Client: The target is a DUF3969 family protein, with this sequence: MVIPKQFEGLQDLEAMLLTSILGTFVALSEDLISFRQAESYWLSDLTADLFEEMNLSEEIVNILHEGIRLKELIEFGNIYYDAIDKLIHDCKSLIANYYTEYQQEEESTFSSLLN

The starting binder is a nanobody: QVQLQESGGGLVQAGGSLRLSCAASGRNVIILVIGWFRKAPGKEREFVAAIFIGDSTLYYADSVKGRFAFSRDNAKNTVYLQMNSLKPEDTAVYYCVAKVRYLDDNSATETYLYWGQGTQVTVSS

Predicted starting complex, target first:
């Protein structure tokens, strides 16, 4: 897999991965894919182990673990979809926070150069 | 085999309280989720509440939020459903349900759903 140049740091990689995982949650919530398909994409213990080995943030690893256990709610009615909706919101929040931190780092670097 | 033993049902006046319990037993199992469903005459079985055993994350149906509460006794492998401010609409047979994984399952990823026999809750007006 080729990583685009704009994703050169660990934070850029996390934003890309979160965006892909968000897409998987949306597809689950819309019944476009089965949970087995979501497992083959992102929601597996193998993926969680890989993210931990890559030292990705605790937040993305926690989202992934919450996603993996969604299968245990399938038989329990609408709370399965409520749990997916929560994870969609969590992904969106983390993606937004990533770009806020990126802006702050650029502004700090520019300020430093002026002094 | 997993067996689920419900208890604590009975007759109570509206506004009263009951505490249901569910004791799970089985060899070589990890219990993932325990929940409660209820069945009233002439209605479909409906979800009431569930708990992830590992981290105690809780889910409640909207109709019982704020009135019902889960608790657990780790030493006895038992969960409790405290039912407060009971209404006649809460009258039903309450079923404990558990989703489990067997430690000695060759698949390791297979999970199984087990249902208790049910306990009657009757709320008189």
């Amino acid at each position: 897999m080729v990583i685009p140049k704009q994703f050169e740091g660990l934070q850029d990689l996390e934003a890309m991965l979160l965006t892909s995982i968000l897409g998987t949650f949306v597809a689950l919530s819309e019944d476009l894919i089965s949970f087995r398909q979501a497992e083959s994409y992102w929601l597996s213990d193998l993926t969680a182990d890989l993210f931990e080995e890559m030292n990705l943030s605790e937040e993305i690893v926690n989202i992934l673990h919450e996603g993996i256990r969604l299968k245990e709610l399938i038989e329990f009615g609408n709370i399965y979809y409520d749990a997916i909706d929560k994870l969609i919101h969590d992904c969106k929040s983390l993606i937004a926070n990533y770009y806020t931190e990126y802006q702050q780092e650029e502004e700090s670097t520019f300020s430093s150069l002026l002094n | 085999q997993v067996q689920l033993q419900e208890s604590g049902g009975g007759l109570v006046q509206a506004g009263g309280s009951l505490r249901l319990s569910c004791a799970a037993s089985g060899r070589n199992v990890i219990i993932l989720v325990i929940g409660w469903f209820r069945k009233a005459p002439g209605k479909e079985r409906e979800f009431v509440a569930a708990i992830f055993i590992g981290d105690s994350t809780l889910y409640y149906a909207d109709s019982v939020k704020g009135r019902f509460a889960f608790s657990r006794d780790n030493a006895k492998n038992t969960v409790y459903l405290q039912m407060n401010s009971l209404k006649p609409e809460d009258t039903a047979v309450y079923y404990c349900v558990a989703k489990v994984r067997y430690l000695d399952d060759n698949s390791a990823t297979e999970t199984y759903l087990y249902w208790g026999q049910g306990t009657q809750v009757t709320v008189s007006s």

Where do they meet?

Consultant: At a mostly helical site. The target's Phe76, in a loop, sits among the binder's Val33, Phe37, Phe47, Ala50, Val97 and Leu113. Nearby, the target offers hydrophobic Leu73 and Ile79 and charged Arg69, Lys71, Glu72 and Glu75. Numbering is sequential along each chain, not an antibody scheme. All structures and binding changes here are computed by a model, not measured.

Client: With the start as our baseline, what about Val33 to Ile, Asp55 to Phe and Tyr59 to Gly together?

Consultant: Val33 touches the target's Phe76, Asp55 forms a salt bridge with its Arg69, and Tyr59 covers its Leu73 and Ile79. By the model, this mutant is far less likely to bind, and it has no reliable placement. Losing a charge pair and a ring could both hurt, but the effects cannot be separated.

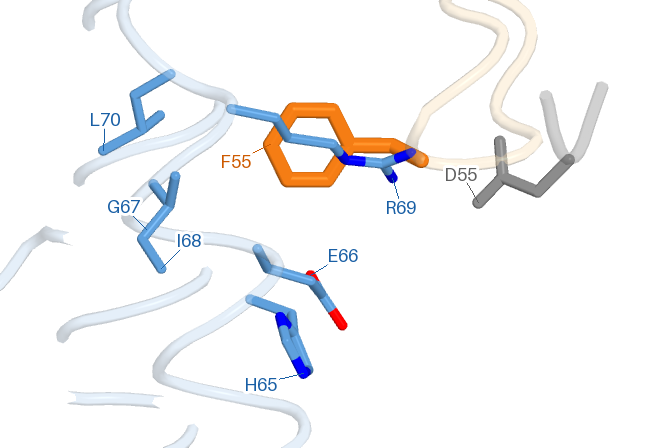
Asp55 to Phe, laid onto the baseline's pose near target Arg69, with the old side chain gray, the new one orange and target residues blue. In every panel, a dashed line is a polar contact in that particular model; a bond that most other predictions lack is treated as absent in the text.

Client: And Lys99 to Tyr, in CDR3?

Consultant: Lys99 makes salt bridges with the target's Glu72 and Glu75 and a hydrogen bond to its Lys71 backbone. Binding becomes far less likely in the model. No dependable complex emerges, probably because tyrosine offers those glutamates no positive charge.

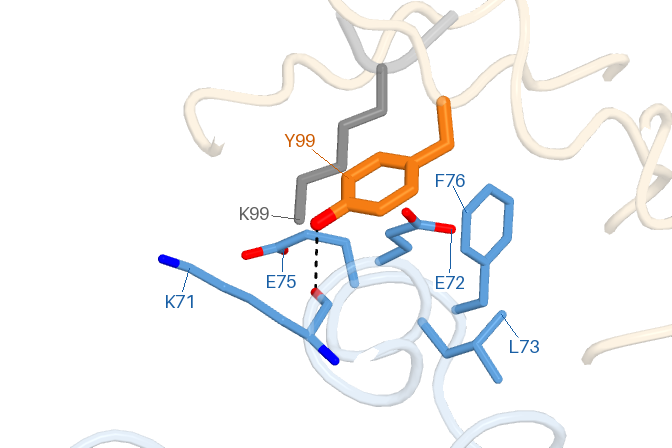
Lys99 to Tyr, beside target Lys71, Glu72 and Glu75.

Client: What about Gly35 to Gln, Val97 to Ile and Leu113 to Val?

Consultant: Gly35 grazes the target's Phe76, Val97 rests against it, and Leu113 meets both that ring and target Glu75. The model finds this mutant far less likely to bind and cannot place it with confidence. The pocket around Phe76 may be distorted, though no single mutation can be blamed.

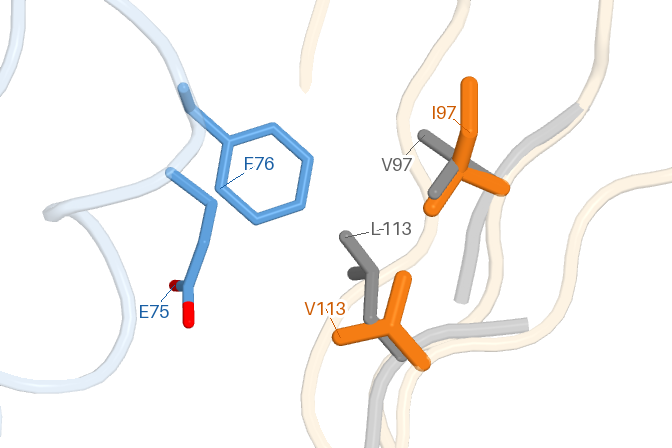
Leu113 to Val and Val97 to Ile, laid onto the baseline's pose by target Glu75 and Phe76.

Client: How does Lys99 to His fare?

Consultant: This replaces the same lysine that pairs with target Glu72 and Glu75. The mutant is far less likely to bind, by the model, and its position is uncertain. Histidine is shorter and mostly neutral, so both replacements suggest a need for positive charge with reach.

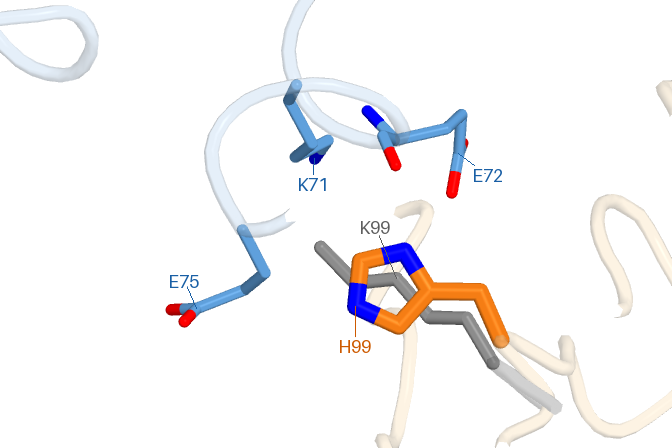
Lys99 to His, with target Lys71, Glu72 and Glu75.

Client: Glu110 to Asp?

Consultant: Glu110, in CDR3, has no lasting contact with the target. The predicted chance of binding stays about the same. Aspartate keeps the charge and makes no steady contact either, and the baseline stands.

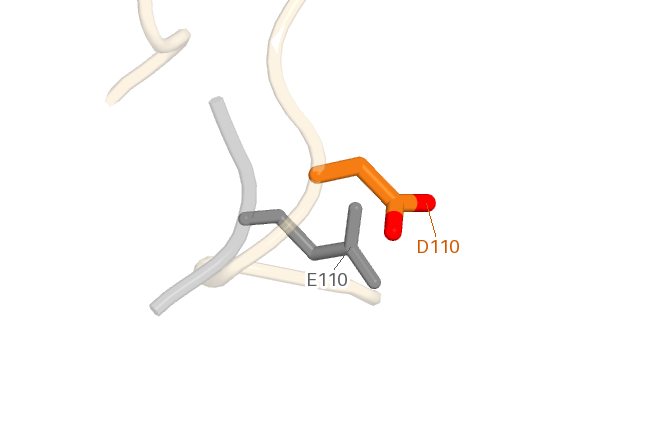
Glu110 to Asp, with no target residue close enough to draw.

Client: What about Tyr112 to Ser?

Consultant: Tyr112, also in CDR3, lacks a regular partner on the target. The model rates the mutant about as likely to bind, and it is not kept. Serine finds no partner either, so the ring seems dispensable.

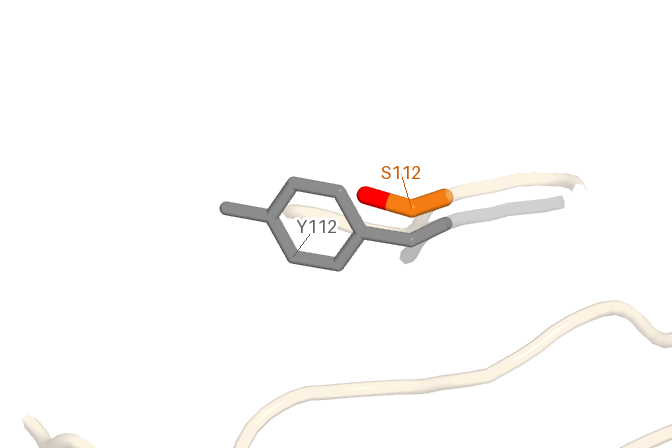
Tyr112 to Ser, with no target residue in range.

Client: And Tyr59 to Asn, in CDR2?

Consultant: Tyr59 lies against the target's Leu73 and Ile79. With asparagine, the model makes binding far less likely. There is no trustworthy structure to inspect, but a small polar amide is presumably poor cover for a hydrophobic patch.

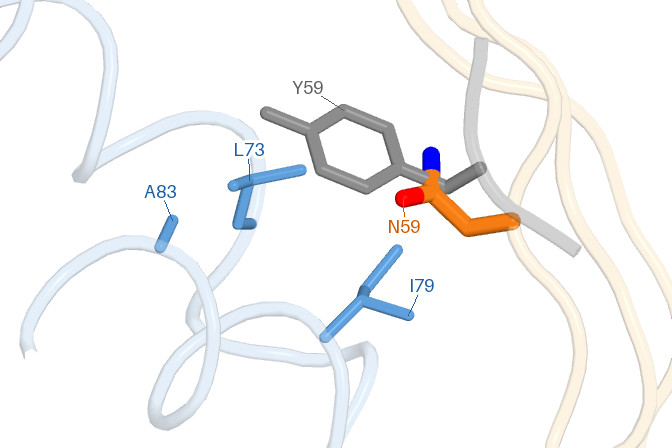
Tyr59 to Asn, near target Leu73, Ile79 and Ala83.

Client: Tyr59 to Val?

Consultant: The same ring over target Leu73 and Ile79 is removed. This mutant is also far less likely to bind, according to the model, with no convincing placement. Hydrophobicity alone appears insufficient, perhaps because valine is too short.

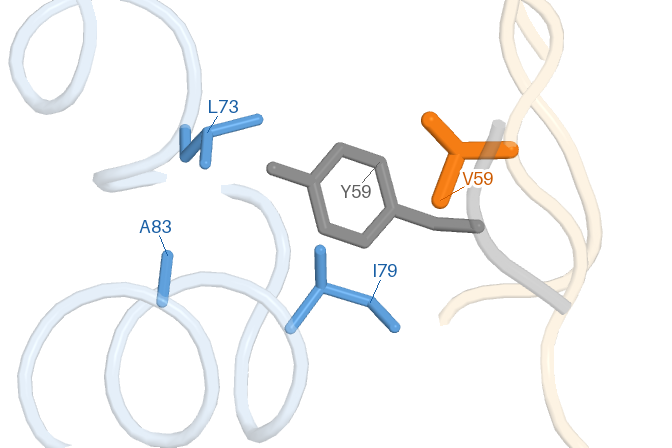
Tyr59 to Val, near target Leu73, Ile79 and Ala83.

Client: What does Gly54 to Ser do?

Consultant: Gly54 sits in CDR2 without consistently touching the target. The mutant is more likely to bind, by the model, and becomes the baseline. Serine brushes the target's Arg69. Its hydroxyl may suit that charged group, or it may steady the loop, but so light a contact settles little.

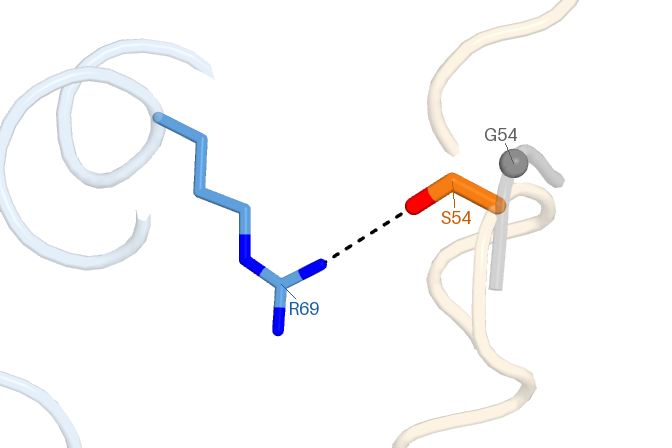
Gly54 to Ser, beside target Arg69.

Client: How about Phe52 to Glu, Ser54 to Tyr and Val97 to Leu?

Consultant: Phe52 leans on the target's Arg69, Glu72 and Leu73, Ser54 skims its Arg69, and Val97 meets its Phe76. Predicted binding is far less likely, and the complex is uncertain. Added charge or added bulk could be responsible.

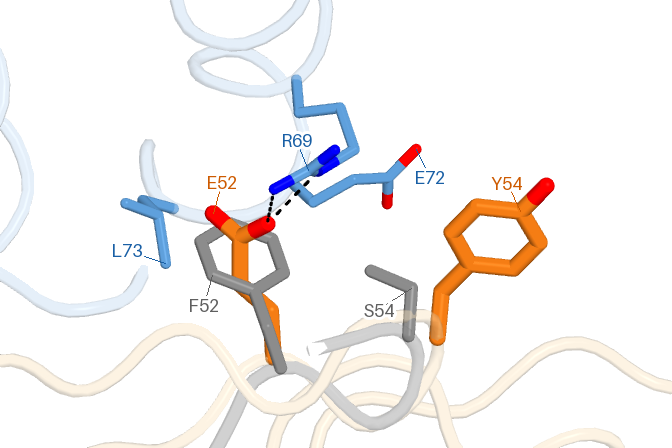
Phe52 to Glu and Ser54 to Tyr, with target Arg69, Glu72 and Leu73.

Client: What about Glu110 to Asp, now that Ser54 is present?

Consultant: Glu110 still has no steady target partner. The model sees essentially no change in the likelihood of binding, so the baseline stays. Aspartate has none either, although the binder's Lys99 now touches target Phe76.

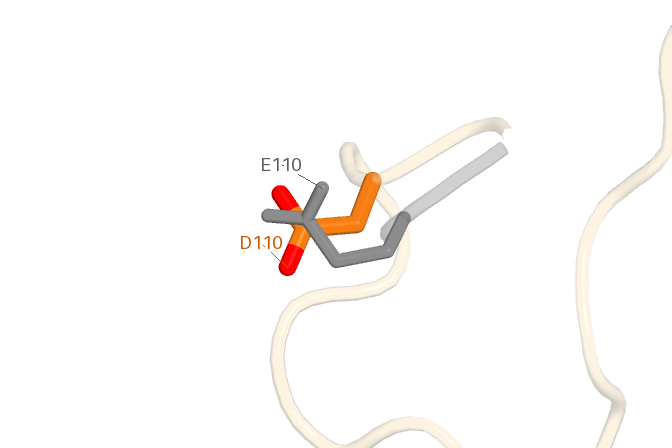
Glu110 to Asp, with no target residue near enough to show.

Client: And Tyr112 to Ser on this baseline?

Consultant: Tyr112 again makes no sustained contact. Binding is about equally likely in the model, and tyrosine stays. Serine does not engage the target, and the same contact between binder Lys99 and target Phe76 appears without evident benefit.

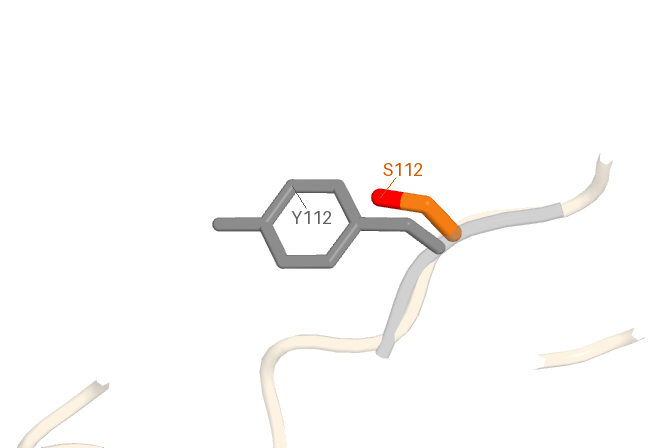
Tyr112 to Ser, with no target residue close enough to appear.

Client: Thr111 to Ser?

Consultant: Thr111, in CDR3, only just reaches the target's Glu72. The model judges this mutant more likely to bind, so Ser111 joins Ser54 in the baseline. Serine forms a hydrogen bond with Glu72, plausibly because losing the methyl group lets the hydroxyl turn toward the carboxylate.

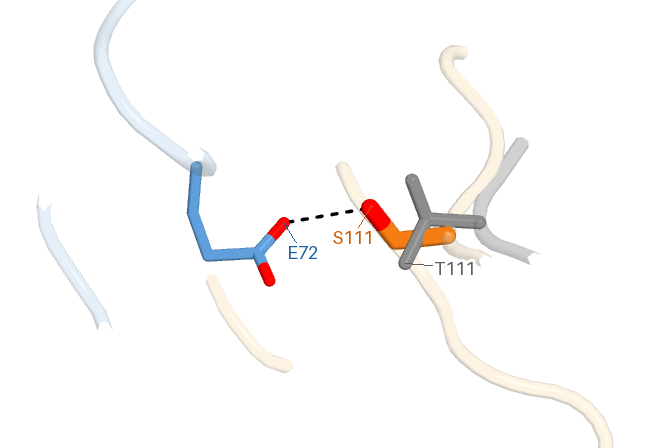
Thr111 to Ser, beside target Glu72.

Client: What happens with Phe52 to Glu alone?

Consultant: This CDR2 ring spans the target's Arg69, Glu72 and Leu73. Without it, the nanobody is far less likely to bind, by the model, and has no reliable placement. Glutamate probably gives up nonpolar contact while bringing negative charge near Glu72. That could account for the earlier triple mutant, though it does not clear the other two mutations.

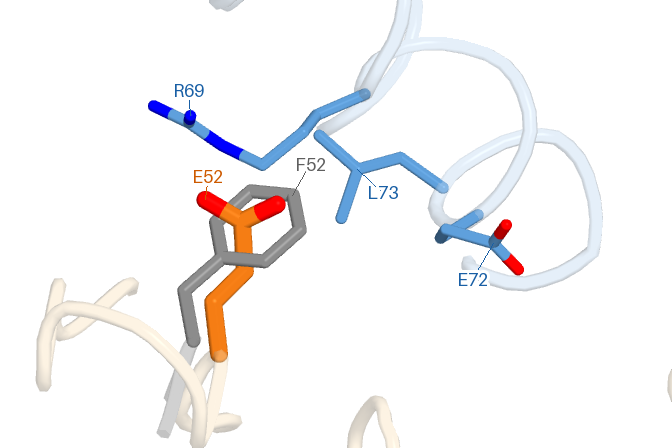
Phe52 to Glu, with target Arg69, Glu72 and Leu73.

Client: And Glu110 to Asp next to the new Ser111?

Consultant: Glu110 remains without a stable target contact. The modelled chance of binding is about level, and glutamate stays. Aspartate again gains no partner, which likely explains the indifference.

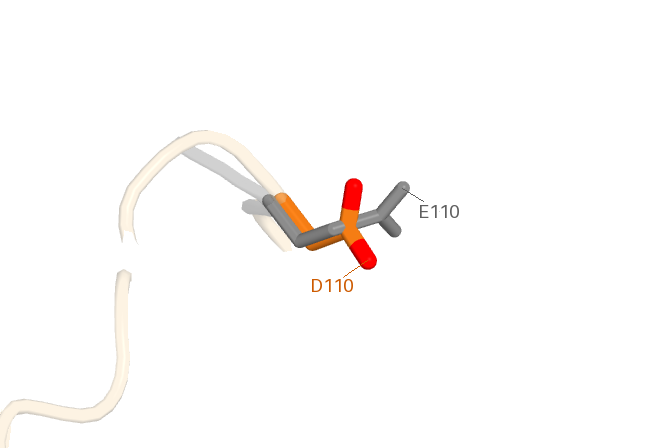
Glu110 to Asp, with no target residue within drawing range.

Client: What about Tyr59 to Leu?

Consultant: In this baseline, Tyr59 touches the target's Leu73, Ile79 and Ala83. The mutant is less likely to bind in the model. Leucine keeps Leu73 and Ile79 but loses Ala83. The setback is milder than with asparagine or valine, albeit on a different baseline, suggesting that both nonpolar surface and reach matter.

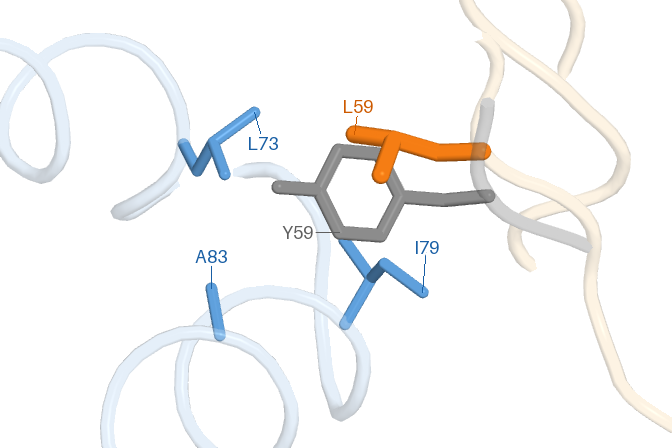
Tyr59 to Leu, near target Leu73, Ile79 and Ala83.

Client: How about Leu58 to Thr, Asn106 to Ala and Ala108 to Pro?

Consultant: Leu58 is in CDR2, the others are in CDR3, and none holds a target contact. By the model, this mutant is more likely to bind, and all three mutations enter the baseline. The new residues make no steady contacts either. Elsewhere, binder Ala50 leaves target Phe76, and binder Arg101 approaches the target's like-charged Lys71. These changes do not explain the gain. Loop shape might, but no one mutation can take credit.

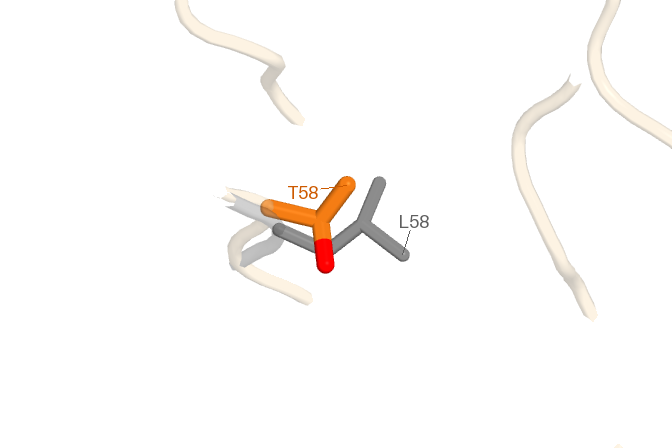
Leu58 to Thr, with no target residue close enough to draw.

Client: And Val33 to Tyr, in CDR1?

Consultant: Val33 lines the pocket for the target's Phe76. The model makes this mutant less likely to bind, so valine stays. Tyrosine touches target Phe76 and Glu75 and hydrogen bonds to the latter. Binder Phe37 also gains contact with Glu75, and binder Ala50 and Phe52 with Phe76. However, the binder's Val97 and Leu113 lose Phe76, and its Tyr59 loses target Ala83. The larger ring seems to shift the fit, costing more than the new contacts return.

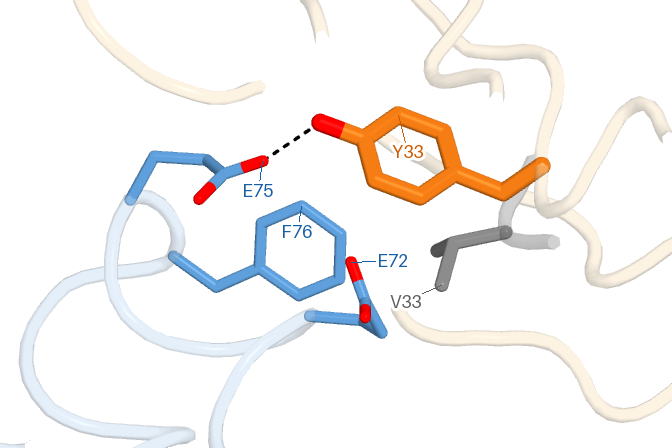
Val33 to Tyr, with target Glu72, Glu75 and Phe76.

Client: Which design comes out best overall?

Consultant: The one carrying Gly54 to Ser, Leu58 to Thr, Asn106 to Ala, Ala108 to Pro and Thr111 to Ser: QVQLQESGGGLVQAGGSLRLSCAASGRNVIILVIGWFRKAPGKEREFVAAIFISDSTTYYADSVKGRFAFSRDNAKNTVYLQMNSLKPEDTAVYYCVAKVRYLDDASPTESYLYWGQGTQVTVSS

By the model, it is far more likely to bind than the start, with moderate confidence in its interface. There, its Ser54 hydrogen bonds to target Arg69 and its Thr109 backbone to target Lys71. Its Leu32 touches target Glu72, with which its Arg101 forms a salt bridge while remaining near Lys71.

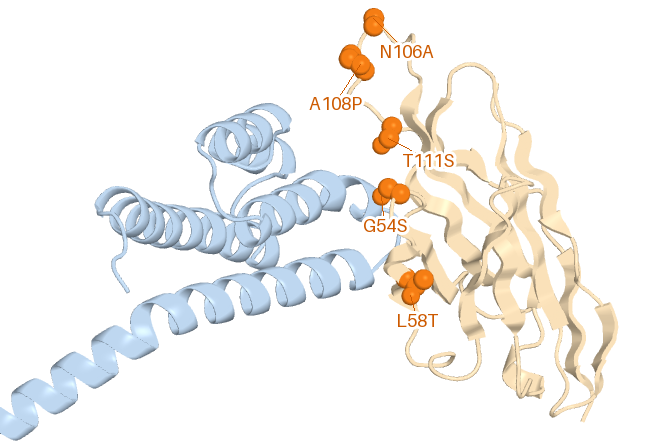
The whole final complex, with the target pale blue, the binder pale orange and side chains that differ from the start as orange spheres.

Client: So what does this target want from a binder?

Consultant: The predictions favor a hydrophobic pocket for the target's Phe76, built from the binder's Val33, Phe37, Phe47, Val97 and Leu113. They also favor aromatic rings beside it, with binder Phe52 over target Arg69, Glu72 and Leu73, and binder Tyr59 over target Leu73, Ile79 and Ala83.

Around that core, they favor the binder's long, positive Lys99 against target Glu72 and Glu75, and small hydroxyl side chains at binder positions 54 and 111. Binder Asp55 and Thr57 give target Arg69 further polar partners, though neither is tested alone.

The predictions argue against a bulky ring at binder position 33, an acid at 52, smaller side chains at 59 and loss of the charge at 99. The mutations tried at 110 and 112 make little predicted difference.